# Designing a minibinder for a Cephaloticoccus response regulator

Our target is a response regulator transcription factor from Cephaloticoccus sp.

Target sequence: MLSFGSESKSVAAPATLAPTMSWRDFSASAAINAPLLEKLSPAEQAVALQLAQGLSNAEIARVLGKSKFTVKSQVSSILIKLGVASRTKLIVLLR

Starting binder: SDEKKMEVPREIYREVYEMVEEARKAGRLDATLYYEAQAIINRHLGKNAKYFSPSEAKIVKAFIILSMIKKAAKIREEEAAEAAQ

Predicted complex (target, then binder):
């Protein structure tokens, strides 16, 4: 069960999906962020999830069952597609 | 109607956040969250396909996936901050 009370202290996700939010307000807000994921392949989205959590390329490779070279290539592709210069800036963008 | 359209992302969000909370309690935020979230999203959008254009469905999916990524990153950041105290 998702609860606003369980998130009020340190995780601030509920403000973007308030129970009173209309579809119009939701769709306008979501449309700002949707292009970020539309640029990425499904495989790149899975890698991006691990990147946002601070995992190294080696750690991502182990978790996803891929070679480290494949992960490095996918990370580079994500950075280019999202227009950011570094993985630190990518983590800030995804936060 | 617009109200029915908004019911769908609310329900998806609720289910995805329940899944993430269970993973947090188990101490494991890993790649399986992405695939489980996709299953939840696809089920709800499939059941409600007549209410959404293809572009609207993409917007809902992107919002949910990004929200999950941001929540997982925030949880890790908070755990690291607690460990540093």
């Amino acid at each position: 069960m998702l609860s606003f009370g369980s998130e009020s202290k340190s995780v601030a996700a509920p403000a973007t999906l308030a129970p009173t939010m209309s579809w119009r307000d939701f769709s306008a807000s979501a449309a700002i962020n949707a292009p970020l994921l539309e640029k990425l392949s499904p495989a790149e989205q899975a890698v991006a999830l691990q990147l946002a959590q601070g995992l190294s390329n080696a750690e991502i490779a182990r978790v996803l069952g891929k070679s480290k070279f494949t992960v490095k290539s996918q990370v580079s592709s994500i950075l280019i597609k999202l227009g950011v210069a570094s993985r630190t800036k990518l983590i800030v963008l995804l936060r | 109607s617009d109200e029915k359209k908004m019911e769908v992302p609310r329900e998806i969000y609720r289910e995805v956040y329940e899944m993430v909370e269970e993973a947090r309690k188990a101490g494991r935020l890993d790649a399986t969250l992405y695939y489980e979230a996709q299953a939840i999203i696809n089920r709800h959008l499939g059941k409600n396909a007549k209410y959404f254009s293809p572009s609207e469905a993409k917007i809902v999916k992107a919002f949910i996936i990004l929200s999950m990524i941001k929540k997982a990153a925030k949880i890790r950041e908070e755990e690291a901050a607690e460990a540093a105290q």

Every structure and binding effect we discuss is computed, not measured.

## Trial 1: L66K+A72E

For L66K+A72E, the prediction is a regression from the starting design. The binder's L66 rests against target N33 and L37, and its A72 against target Q53, both from helix 3. The variant has no reliable placement, perhaps because charge is costly in these snug spots.

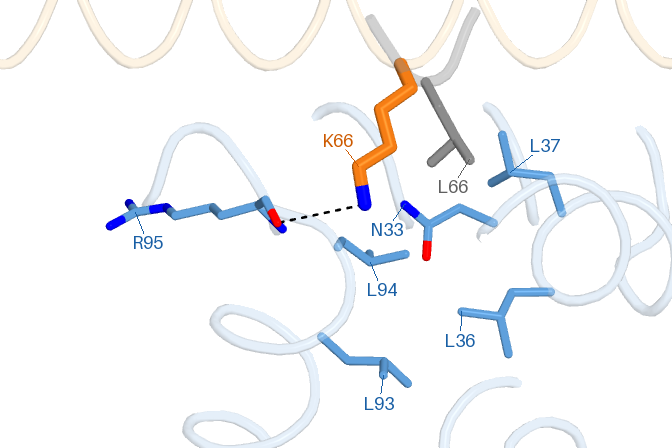
L66K near target N33, L36 and L37, with the old side chain gray, the new one orange and the target's residues blue. Here and below, any dashes link polar atoms that lie close in one sampled model; a bond that most other predictions lack is treated as absent in the text.

## Trial 2: R14G+K58R

Provided R14G+K58R is present, the binder's predicted grip holds level. Neither arginine nor glycine at binder position 14 keeps contact with the target, and at 58 arginine only grazes target E38, as lysine does. We keep the starting design.

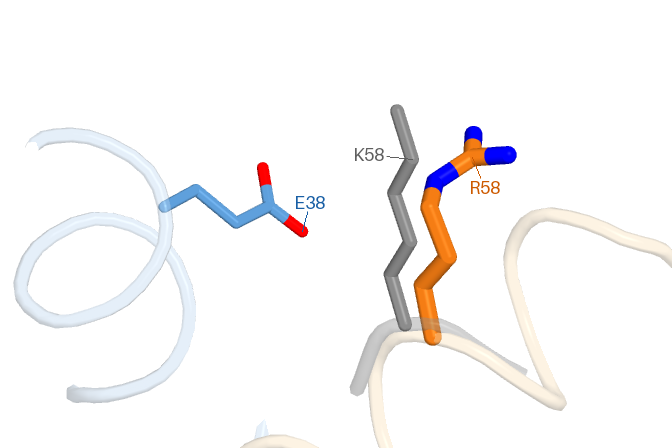
K58R beside target E38.

## Trial 3: E56L+K71Y

E56L+K71Y, applied to this binder, yields a looser predicted complex. Before the change, binder E56 lies against target W23 and binder K71 against target V11. Greasier side chains might seem to suit such partners, but the variant cannot be placed with confidence, and the contacts don't tell us why.

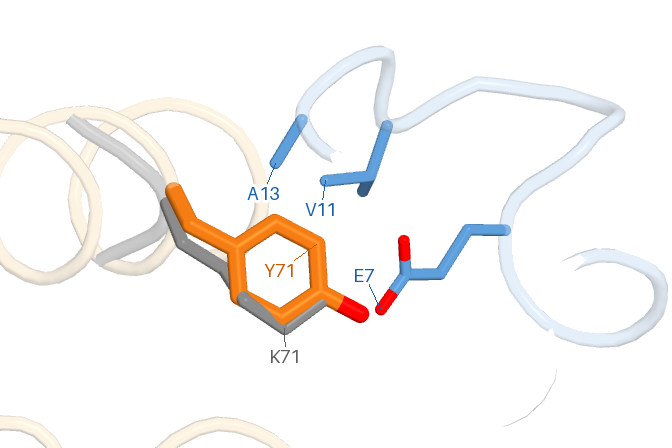
K71Y, laid onto the earlier design's pose, near target E7, V11 and A13.

## Trial 4: Y17K+I59W+K74E

If you make Y17K+I59W+K74E, predicted binding stays put. Binder positions 17 and 74 stay clear of the target. The tryptophan at 59 spreads beyond target A30 to S27 and A31, but contacts elsewhere disappear, including binder L29's backbone hydrogen bond to target Q53. Gains and losses may cancel, and we leave these mutations behind.

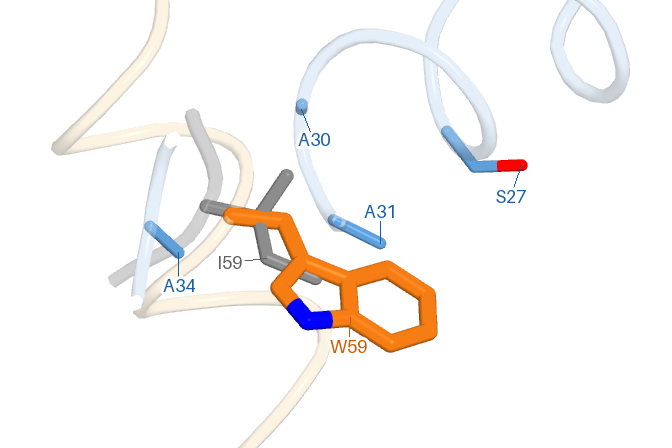
I59W with target S27, A30, A31 and A34.

## Trial 5: K5Y+D30E

The K5Y+D30E variant is predicted to bind worse. Binder K5, in helix 1, leans on target W23, while binder D30, in a loop, just brushes target L49 and Q50. With both replaced, the binding arrangement is uncertain, so we cannot blame either one.

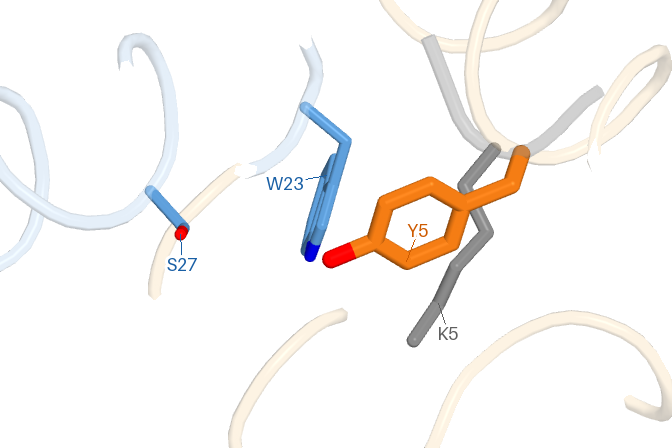
K5Y, laid onto the earlier design's pose, near target W23 and S27.

## Trial 6: Y13F

For Y13F, we get no predicted change from the best design so far. Without its hydroxyl, this helix 1 ring still meets target L17 and adds A15 and T16, while binder M6 picks up target M21. The hydroxyl seems dispensable, but removing it earns nothing, so tyrosine stays.

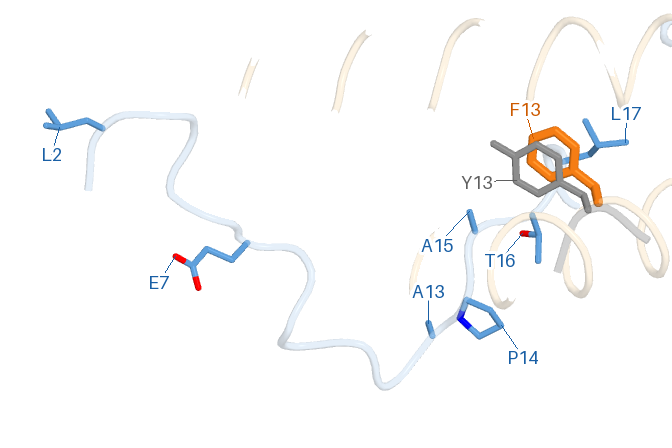
Y13F beside target A15, T16 and L17.

## Trial 7: F52K+I75V

With F52K+I75V present, the binder's hold is expected to loosen. Binder F52 reaches from a loop to target W23, whereas binder I75 has no lasting target contact. The variant finds no dependable position. Losing the aromatic partner for W23 is the likelier cause, though it is not tested alone.

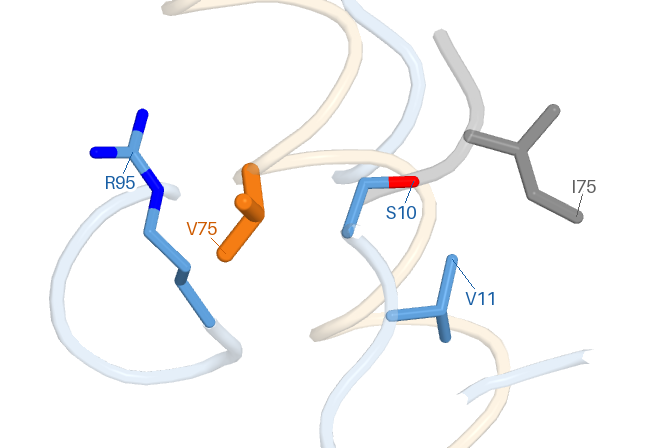
I75V, laid onto the earlier design's pose, near target S10, V11 and R95.

## Trial 8: S55E+E56D

S55E+E56D yields a binder predicted to match the best design so far. Binder position 55 stays off the target, and the shorter aspartate at 56 still touches target W23. Either acid seems to serve there, and we keep neither mutation.

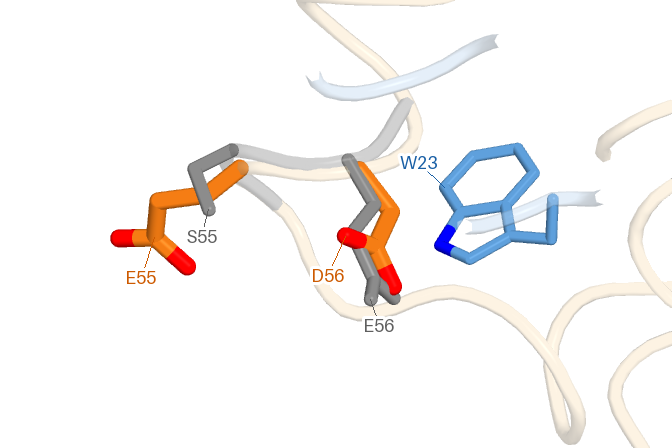
E56D and S55E near target W23.

## Trial 9: F52S+L66Y+K70F

If you make F52S+L66Y+K70F, computed binding goes down, and no trustworthy complex emerges. Look at what we disturb: binder F52 against target W23, L66 against target N33 and L37, and K70 against target L94 and R95. Losing one ring or fitting in the new ones could be responsible.

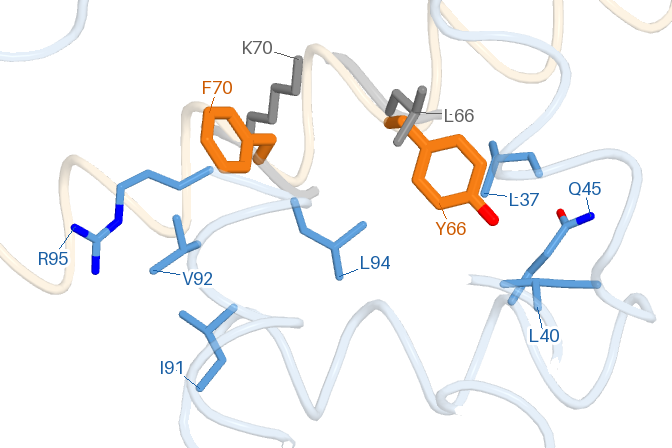
L66Y and K70F, laid onto the earlier design's pose, near target L37, L94 and R95.

## Trial 10: A62S

The A62S variant is predicted to bind better. The binder's alanine, in helix 3, touches target A34 and L37; serine keeps only A34. Elsewhere, binder Y34 gains target P42 and binder A73 gains target R95, while the hydrogen bond from binder L29 to Q53 and the salt bridge from binder E77 to R95 disappear.

The binder may be settling a little differently, though these contacts don't clearly explain the gain. We carry A62S forward.

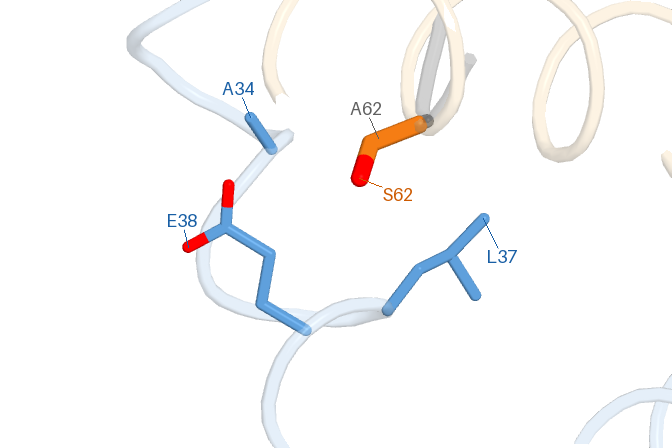
A62S with target A34, L37 and E38.

## Trial 11: A31P+K58R

For A31P+K58R, the prediction is a large improvement on the best design so far. In the binder's helix 2, A31 touches target L64, and proline extends that to Q50 and V63. Binder L29 recovers its hydrogen bond to target Q53, while R58 still only skims target E38.

Since K58R brought no gain in trial 2, proline is the likelier contributor. Its ring may fill a largely nonpolar patch while stiffening the start of the helix. We keep both mutations.

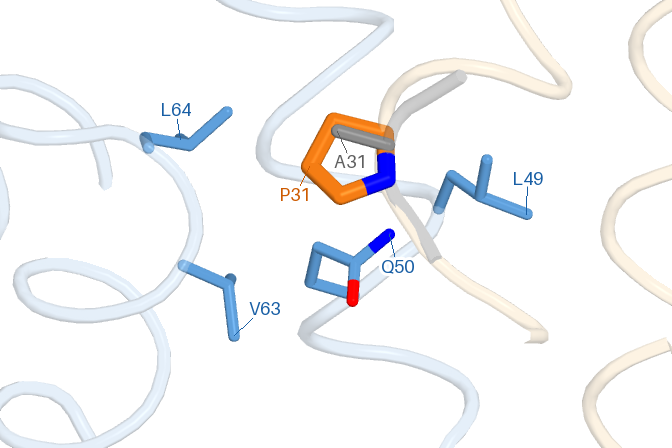
A31P against target L49, Q50, V63 and L64.

## Trial 12: I59L+K70R

Provided I59L+K70R is present, the modelled grip is essentially unchanged. Leucine at binder position 59 covers target A30 and A31 just as isoleucine does. Arginine at 70 loses target F4 but hydrogen-bonds to the backbone of target L93, L94 and R95. New hydrogen bonds need not bring a net gain, and we pass on this pair.

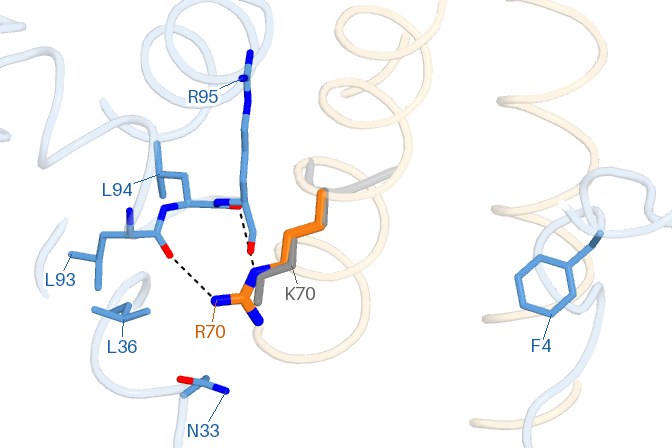
K70R near target F4, L93, L94 and R95.

## Trial 13: P9V+F63Y+K70R

P9V+F63Y+K70R, applied to this binder, yields tighter predicted binding. Valine keeps binder position 9 against target W23 and F26, and may make helix 1 more regular than proline does. Tyrosine at 63 retains target F26 and A30 and trades L17 for S29 and N33, polar neighbours that could suit its hydroxyl. Binder R70 hydrogen-bonds to the target's L93 backbone.

Binder M6 and Y13 also pick up target P19. We cannot divide the credit, and all three mutations go forward.

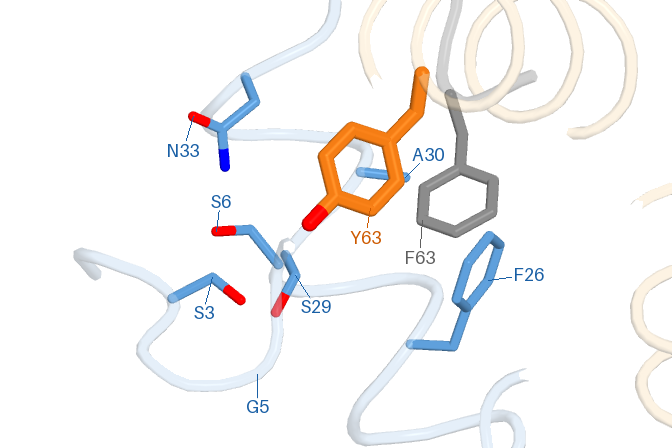
F63Y with target F26, S29, A30 and N33.

## Trial 14: F52K+A73L

If you make F52K+A73L, predicted binding drops sharply, leaving no credible placement. We again remove the binder's ring from target W23, and we enlarge binder A73, which sits against target A52 and R95. Leucine may crowd that spot, but losing F52 could be enough by itself.

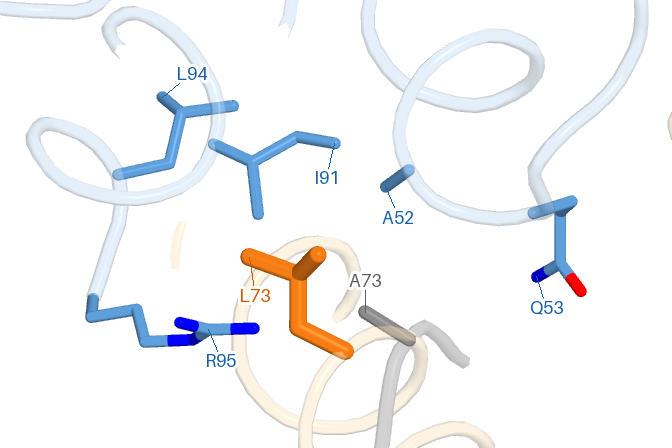
A73L near target A52, Q53, L94 and R95.

## Trial 15: Q38R+S55D

The Q38R+S55D variant is expected to bind better. In helix 2, binder Q38 hardly reaches target Q45, whereas the longer arginine lies against target P42. Binder position 55 makes no persistent contact before or after. That points toward the arginine, though an indirect effect of aspartate remains possible. We keep both.

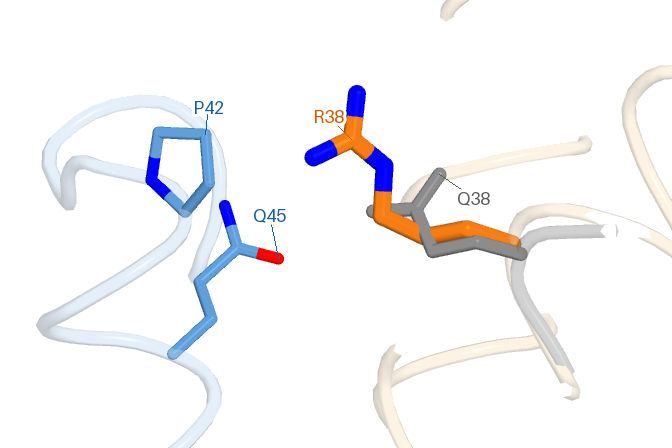
Q38R near target P42 and Q45.

## Trial 16: V9F+S62Y

For V9F+S62Y, the prediction is a large regression. Phenylalanine at binder position 9 keeps target F26 but swaps W23 for P19. Tyrosine at 62 reaches past target A34 to L37 and E38. Meanwhile, binder R10 loses its contact with target P19 and its hydrogen bond to the M21 backbone, and binder Y13 leaves target F26. The extra bulk may push helix 1 out of place, so we drop both mutations.

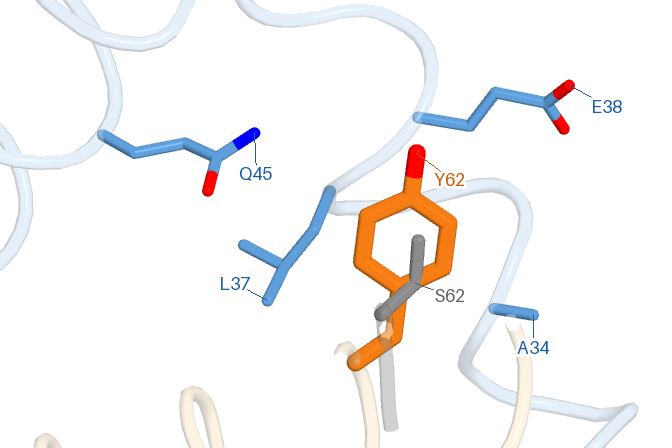
S62Y with target A34, L37, E38 and Q45.

## What this target wants

Our best design comes from trial 15 and carries P9V+A31P+Q38R+S55D+K58R+A62S+F63Y+K70R. It is predicted to bind far better than the start, with a confidently modelled interface.

Final binder: SDEKKMEVVREIYREVYEMVEEARKAGRLDPTLYYEARAIINRHLGKNAKYFSPDEARIVKSYIILSMIRKAAKIREEEAAEAAQ

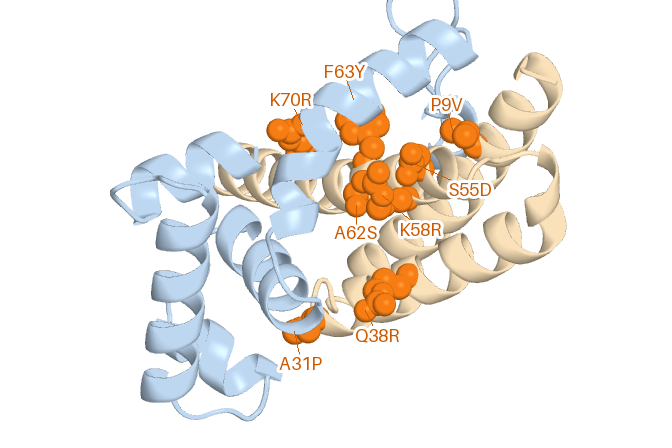
The final complex, target pale blue and binder pale orange, with side chains that differ from the start as orange spheres.

The predictions favor nonpolar cover for target W23 and F26, supplied by binder M6, V9, F52 and Y63, with R10 hydrogen-bonding to the nearby target backbone. Every variant lacking F52 fares worse, although each carries other mutations too.

Along helix 3, they favor aliphatic I65, L66 and I69 against target L37, and small residues at 62, 72 and 73, with serine preferred to alanine at 62. In helix 2, they favor proline at 31 against target V63 and L64, Y34 hydrogen-bonding to target Q45, and arginine at 38 against target P42. Binder arginines supply further polar links in the final model: R58 forms a salt bridge with target E38, while R70 and R76 hydrogen-bond to the target's L93 backbone and Q53.

On the evidence of combined mutations, the predictions argue against replacing F52, putting charge at 66 or 72, or adding bulky side chains at 9, 62, 66 or 73. Touching more of this target is not enough, especially if existing contacts are lost along the way.